# Mutational analysis of a minibinder against UPF0231 protein KPN78578_01240

Target sequence: MDYEFLRDITGVVKVRMSMDHEAIGHWFNEEVKGNLALLDEVEQAARTVKGSERSWQRAGHEYTLWLDGEEVMIRANQLEFSGDEIEEGMSYYDEESLSLCGVEDFLQVVAAYREFMQQR

Starting binder sequence: PIELTDEARYLVYEAREGINDPDGFRRFREALRQLRAVLGQDISMRELFEAMREVEAFRAKLRAQ

The predicted pose of the binder on its target:
Amino acid sequence: MDYEFLRDITGVVKVRMSMDHEAIGHWFNEEVKGNLALLDEVEQAARTVKGSERSWQRAGHEYTLWLDGEEVMIRANQLEFSGDEIEEGMSYYDEESLSLCGVEDFLQVVAAYREFMQQR
Amino acid sequence: PIELTDEARYLVYEAREGINDPDGFRRFREALRQLRAVLGQDISMRELFEAMREVEAFRAKLRAQ
């Protein structure tokens, strides 16, 4: 899983993730948006569930983050599958709407984001 | 594309049901874990969504018979 940080022309930090991990980038860009207190909460949740069968989730405005001791999942709130309506040629099943990664890989991205935010 | 056994198809369906349920994250994760074990390999989200579409098409064909 690869990632990069960019500042756009307005100075806003954006996260771009590698293929199959785009929803993680979207979560940073749409939910976090430089709010480091949100990241503190997520890191604390990861520590709390480590080594157990417990899970934790946080529903945002557009994305929900779910985690347990092994994996993080980020899911678009509007993601849905409907068997009877898939035939219309438009799919609500977008590959950018759901991403999974290991908790340790995710926490590395969080740490890198904090460090990038401190640079100007 | 991934070749699906009947067991794998069932697990793909379970994963789909987990996604469609607001409280279904655990169901989804468990279905995906079992699917990886049955396939003997990881599956990308792209492959999983393709498999979900194939399972729905297969079921629709059976209902039309």

The site on KPN78578_01240 combines nonpolar strand residues (W66, M73, L98 and L100) with acidic ones (D68, E71 and E95), and extends to R75, F81 and Y93. The 65-residue binder meets it with three helices.

All structures and binding effects here are computed, so however plausible, they remain predictions. Each variant is compared with the parent, the best design so far. Mutated residues belong to the binder, and their contact partners to the target.

## Variant 1

R29K replaces a helix 2 arginine that rests against target W66 and forms salt bridges with D68 and E71. The variant is predicted to bind more tightly and becomes the parent. K29 leaves W66 and pairs with D68, E70 and E71, while binder P22 gains a backbone hydrogen bond to W66. The shorter cation may let this region settle more closely.

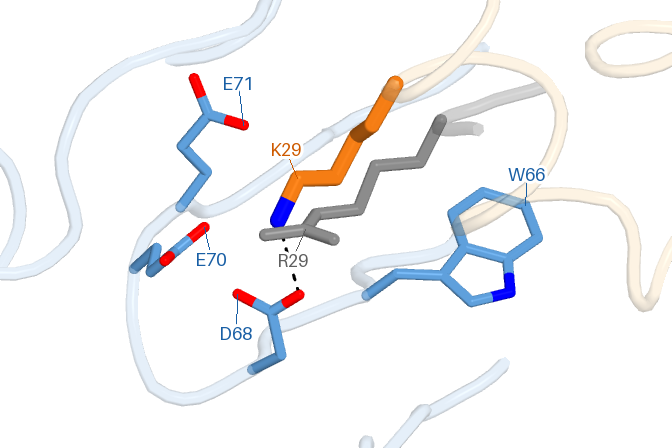
R29K beside target W66, D68, E70 and E71, with the old side chain gray, the new one orange and target residues blue. Throughout, dashed lines are the polar contacts of just the one model drawn; a bond that most other predictions lack is treated as absent in the text.

## Variant 2

R16K and M52Y alter two contacts with target F81, K29R reverses the previous mutation, and R46N replaces a salt bridge partner of E95. Together they are predicted to weaken binding greatly. The binder shifts, K16 and Y52 lose F81, and N46 offers E95 a hydrogen bond in place of the charge pair. R29 keeps the lysine's salt bridges, so the other losses seem likelier causes.

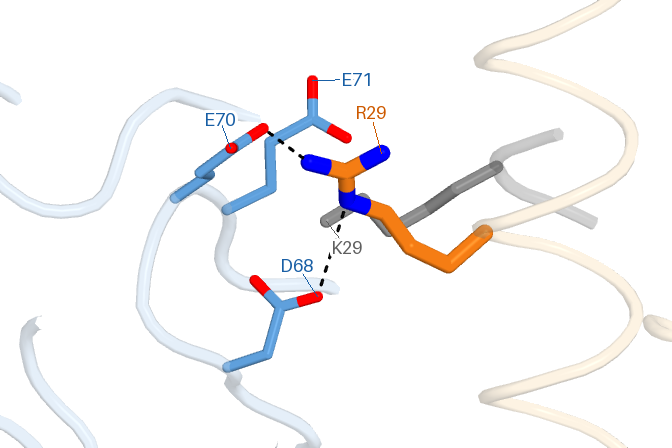
K29R beside target D68, E70 and E71.

## Variant 3

In helix 2, R26D replaces an arginine that hydrogen-bonds to the backbone of target E53. The mutation is predicted to be deleterious. D26 only grazes S55 and W66, and binder K29 and P22 lose their bonds to E71 and W66, respectively. A negative charge probably sits poorly near this acidic patch.

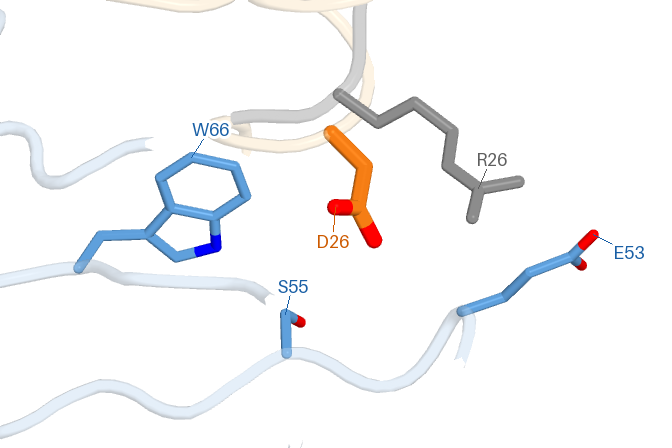
R26D with target E53, S55 and W66.

## Variant 4

F25E, R46K and F49R change the helix 2 ring lying on target W66 and M73, the salt bridge to E95, and the helix 3 ring against Y93 and L98. The combination is predicted to impair binding severely. No reliable bound arrangement emerges, plausibly because burying charges in place of both rings is costly.

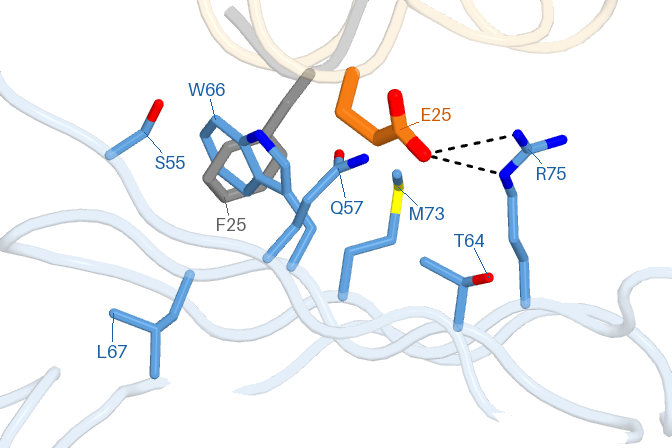
F25E with target residues including W66, L67, M73 and R75.

## Variant 5

R16I and F49L change residues that both touch target F81, K29R alters the contact with the acidic patch, and Q41R lies in a loop away from the interface. The set is predicted to be neutral and is not retained. I16 and R29 preserve their predecessors' contacts, whereas L49 keeps only F81 and E95. New packing of binder I19 on L79 and binder M45 on L98 may compensate.

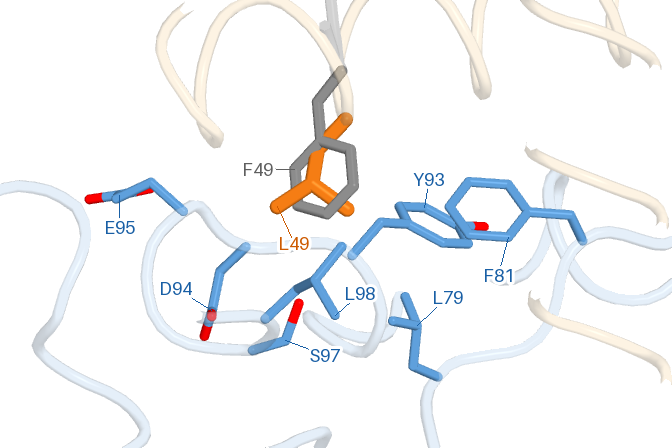
F49L with target residues including F81, Y93, E95 and L98.

## Variant 6

N20R changes a helix 1 contact with target F81, and R26Q replaces the arginine bonded to target E53. E14Q and R36Q affect residues without steady partners. These mutations are predicted to improve binding, and all four are carried forward. Q26 hydrogen-bonds to D68, while R20 only brushes Y93. A neutral donor may suit position 26 where aspartate does not, although its contribution is not isolated.

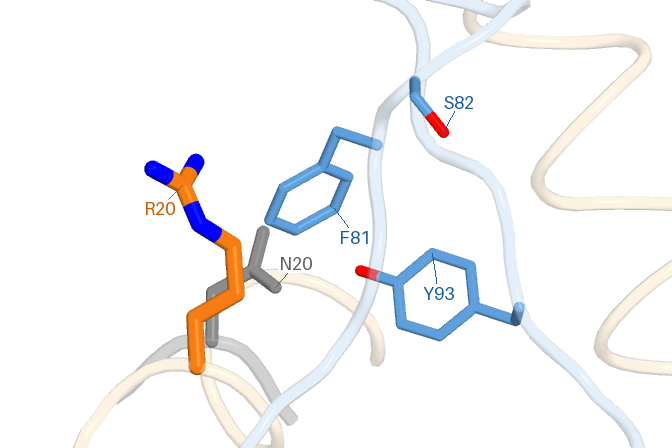
N20R near target F81, S82 and Y93.

## Variant 7

I19L changes a helix 1 contact with target R75 and L98, and F49N replaces the ring spanning Y93, D94, E95 and L98. E50G and L62E lie outside the interface. The variant is predicted to bind more weakly. In a shifted pose, L19 retains the backbone bond to R75, and N49 bonds to the D94 backbone but loses Y93 and E95. Reduced packing and a helix-destabilizing glycine could both contribute.

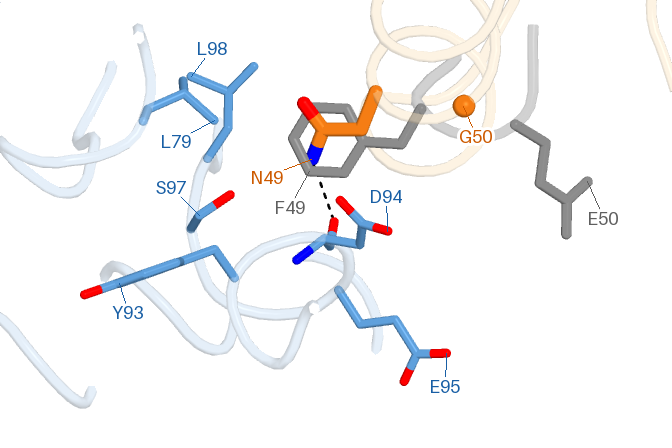
F49N and E50G with target residues including Y93, D94, E95 and L98.

## Variant 8

R16Q and F49W replace two neighbors of target Y93, and E56L changes a helix 3 contact with M90. Binding is predicted to be much weaker. The binder repositions, with W49 on L98, S99 and L100, Q16 on F81, and L56 on M90 and Y93. The bond from binder P22 to W66 is lost. Tryptophan may be too large for the space phenylalanine occupies.

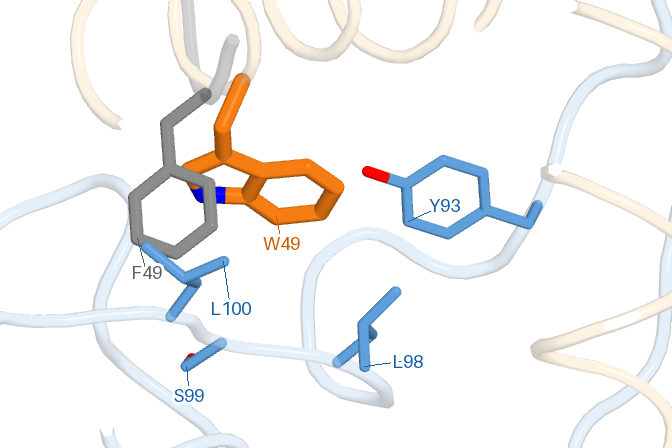
F49W with target Y93, L98, S99 and L100, the old binder superimposed on the new pose.

## Variant 9

F25I replaces the ring on target W66 and M73, K29N removes the charge facing the acidic patch, and M45K alters a marginal contact with target D20 and L98. This set is predicted to be strongly deleterious. The binder has no dependable placement, perhaps because helix 2 loses aromatic packing and salt bridges at once.

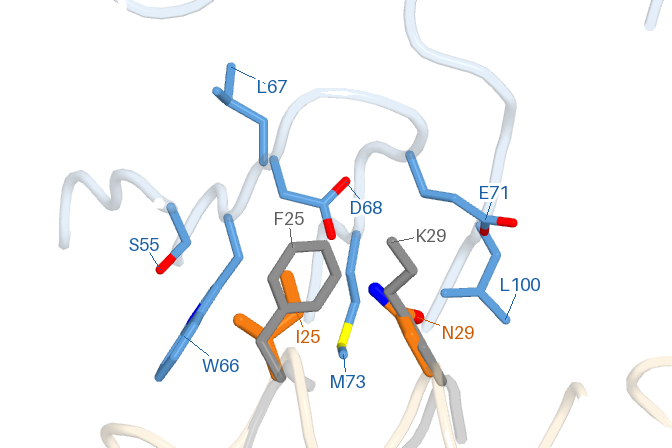
F25I and K29N with target residues including W66, D68, E71 and M73.

## Variant 10

F49D replaces the ring against target Y93, D94, E95 and L98. L32M and R53F alter glancing contacts with L100 and with S91 and Y93, respectively, and A60G changes a noncontacting residue. The variant is predicted to bind far more weakly, and its contacts cannot be assigned with confidence. Aspartate would be expected both to sacrifice packing and to repel D94 and E95.

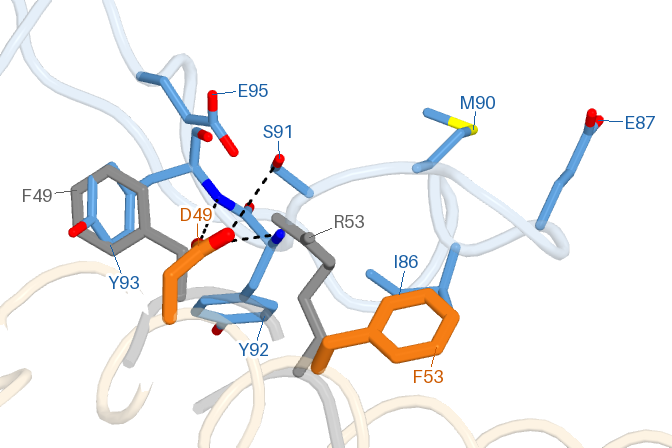
F49D and R53F with target residues including M90, S91, Y93 and E95.

## Variant 11

F25Q, K29M and R46K alter the ring on target W66, the salt bridges to the acidic patch and the bridge to E95. They are predicted to impair binding. The pose moves, with Q25 against W66, M73 and R75, M29 against W66, E71 and L100, and K46 scarcely reaching E95. This packing apparently cannot replace the ring and the lost charge pairs.

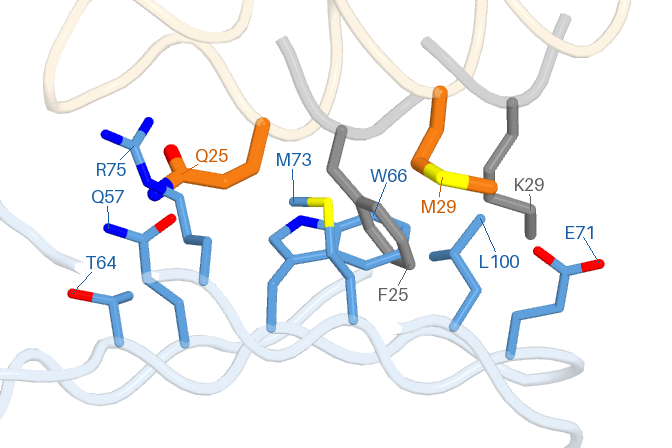
F25Q and K29M with target residues including W66, E71, M73 and L100.

## Variant 12

L32F enlarges a helix 2 residue that just reaches target L100. In helix 3, M52L changes a residue with no steady partner, and E56D shortens one touching M90. The combination is predicted to strengthen binding and becomes the parent. F32 now rests on L100 and L52 on Y93, while D56 makes little contact. Better filling of these nonpolar surfaces is a likely reason, though no single mutation can be credited.

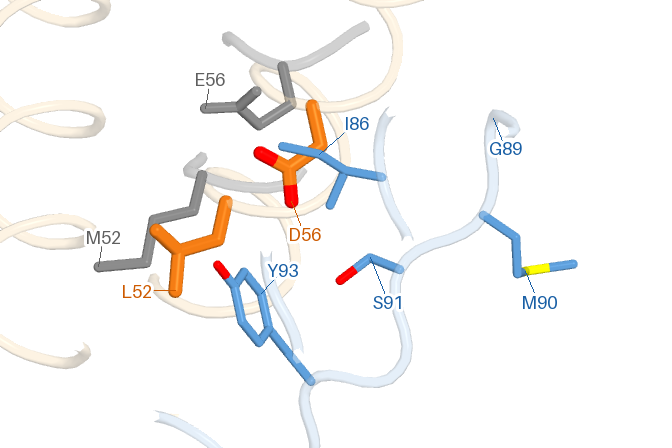
E56D and M52L with target residues including I86, M90 and Y93.

## Variant 13

I19W enlarges the side chain against target R75, L79 and L98, F25L removes the ring on W66 and M73, and F32Y adds a hydroxyl beside L100. A large loss of binding is predicted. The binder shifts, and although W19 keeps the R75 backbone bond and Y32 still meets L100, L25 touches only W66. Hydrophobicity alone seems insufficient at position 25, and crowding by W19 may add to the loss.

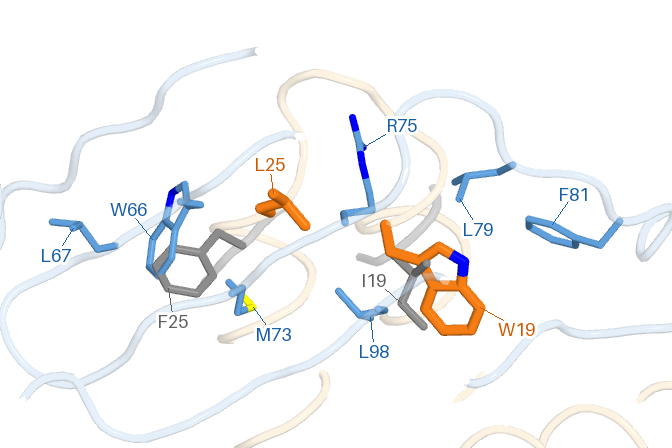
F25L and I19W with target residues including W66, M73, R75 and L98.

## Variant 14

R20E reverses a charge lying loosely near target R75, E80 and Y93. A60T changes a faint contact with E87, and R63M a residue off the interface. The variant is predicted to bind more weakly. E20 and binder R16, I19 and L52 now meet F81, while contacts with L79 and Y93 are lost. Repulsion between E20 and target E80 may contribute.

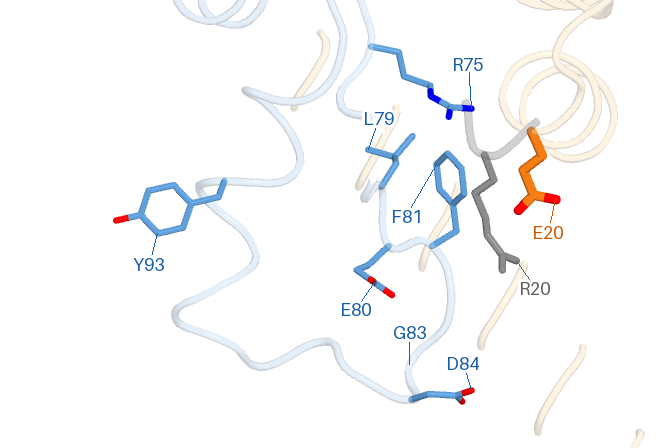
R20E with target residues including R75, E80, F81 and Y93.

## Variant 15

P22T changes the loop residue whose backbone bonds to target W66, and F25N replaces the ring on that same tryptophan. R46K alters the E95 salt bridge, and A60G a slight contact with E87. The mutations are predicted to weaken binding substantially. In the displaced pose, N25 hydrogen-bonds to Q57 and R75, but the W66 bond and E95 bridge are gone. The new polar contacts seem a poor exchange for these and the ring's broad packing.

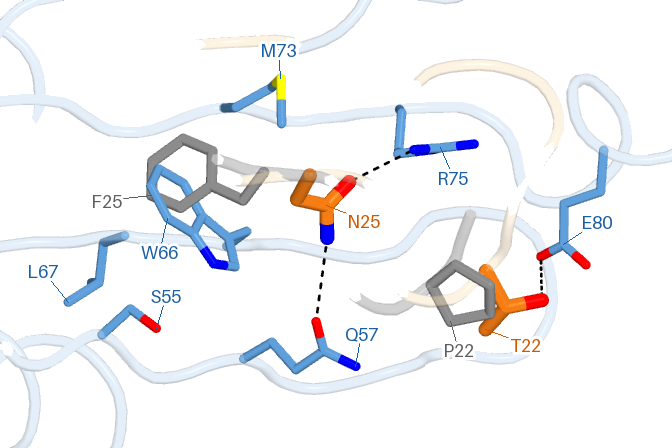
F25N and P22T with target residues including Q57, W66, M73 and R75.

## Variant 16

I19L, now alone, changes the side chain against target R75, L79 and L98. It is predicted to be neutral, and the parent keeps isoleucine. L19 preserves the backbone bond to R75 and packs against M73, F81 and L98. Either isomer appears to fit, which suggests that the loss in variant 7 stems from its other mutations.

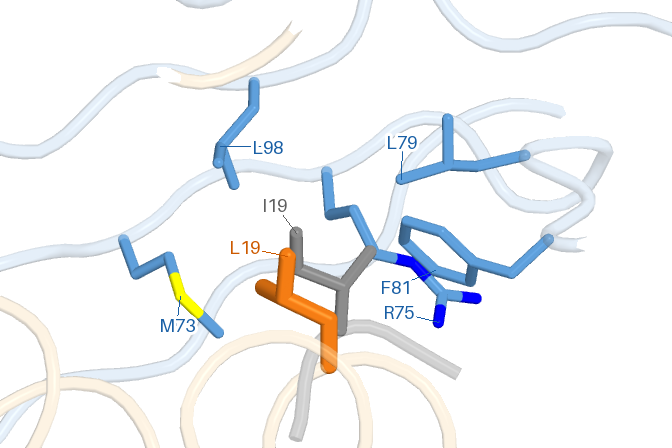
I19L with target M73, R75, L79, F81 and L98.

## Variant 17

F49L replaces the ring contacting target L79, Y93, D94, E95 and L98. R20F and D56I change residues that skim Y93, and R63K one with no steady partner. The set is predicted to be highly deleterious. F20 gains L79 and E80, and I56 gains I86, but L49 retains only L98, which binder I19 and F28 both lose. Since variant 5 tolerates F49L, its cost probably depends on the surrounding residues.

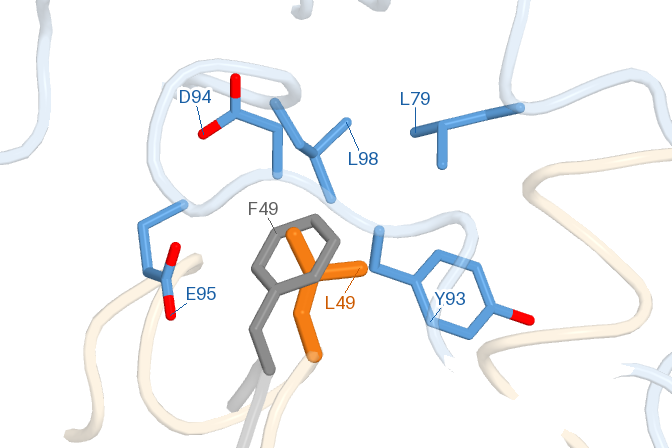
F49L with target L79, Y93, D94, E95 and L98.

## Variant 18

D21S changes a loop residue that hardly touches target W66. Predicted binding is essentially unchanged, and the mutation is not kept. S21 only skirts W66 and R75, consistent with a peripheral role, and binder R33 loses a salt bridge to E70 at no evident cost.

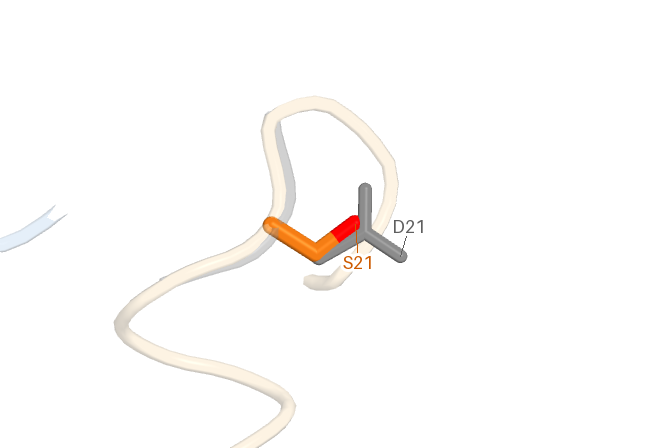
D21S, with no target residue close enough to be drawn.

## The best design

Variant 12 is the best overall and is predicted to bind far more tightly than the starting design, with a confidently modelled interface. It carries E14Q, N20R, R26Q, R29K, L32F, R36Q, M52L and E56D.

Final binder sequence: PIELTDEARYLVYQAREGIRDPDGFQRFKEAFRQLQAVLGQDISMRELFEALREVDAFRAKLRAQ

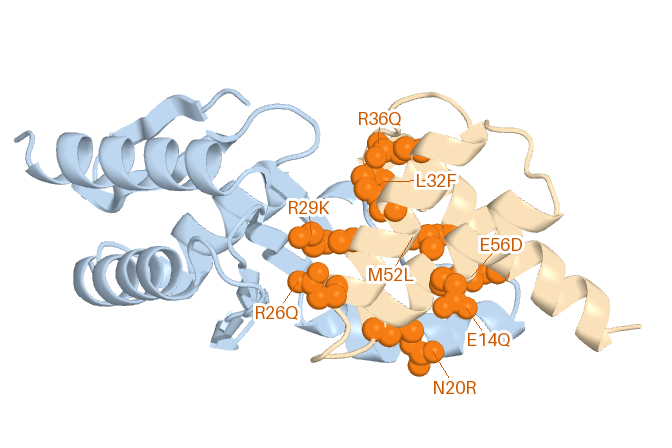
The final complex, with the target pale blue, the binder pale orange and side chains that differ from the start as orange spheres.

## What the target favors

The predictions favor two phenylalanine anchors, binder F25 on target W66, L67 and M73, and binder F49 among target L79, Y93, D94, E95 and L98. Every variant replacing F25 fares worse, as do all but one replacing F49, although each carries other mutations too. Nonpolar binder residues extend this core, with F28 on M73 and L98, F32 on L100 and L52 on Y93. Position 19 accepts isoleucine or leucine, and the backbone at positions 19 and 22 hydrogen-bonds to target R75 and W66.

Around the core, the acidic target surface favors cations and neutral donors. Binder K29 pairs with D68, E70 and E71, binder R33 with E70 and E71, and binder R46 with E95, while binder Q26 hydrogen-bonds to D68. The predictions argue against aspartate at position 26 and against polar or charged replacements for either anchor. More tentatively, they also disfavor glutamate at 20, an uncharged residue at 29, a shorter side chain at 46 and tryptophan at 19 or 49.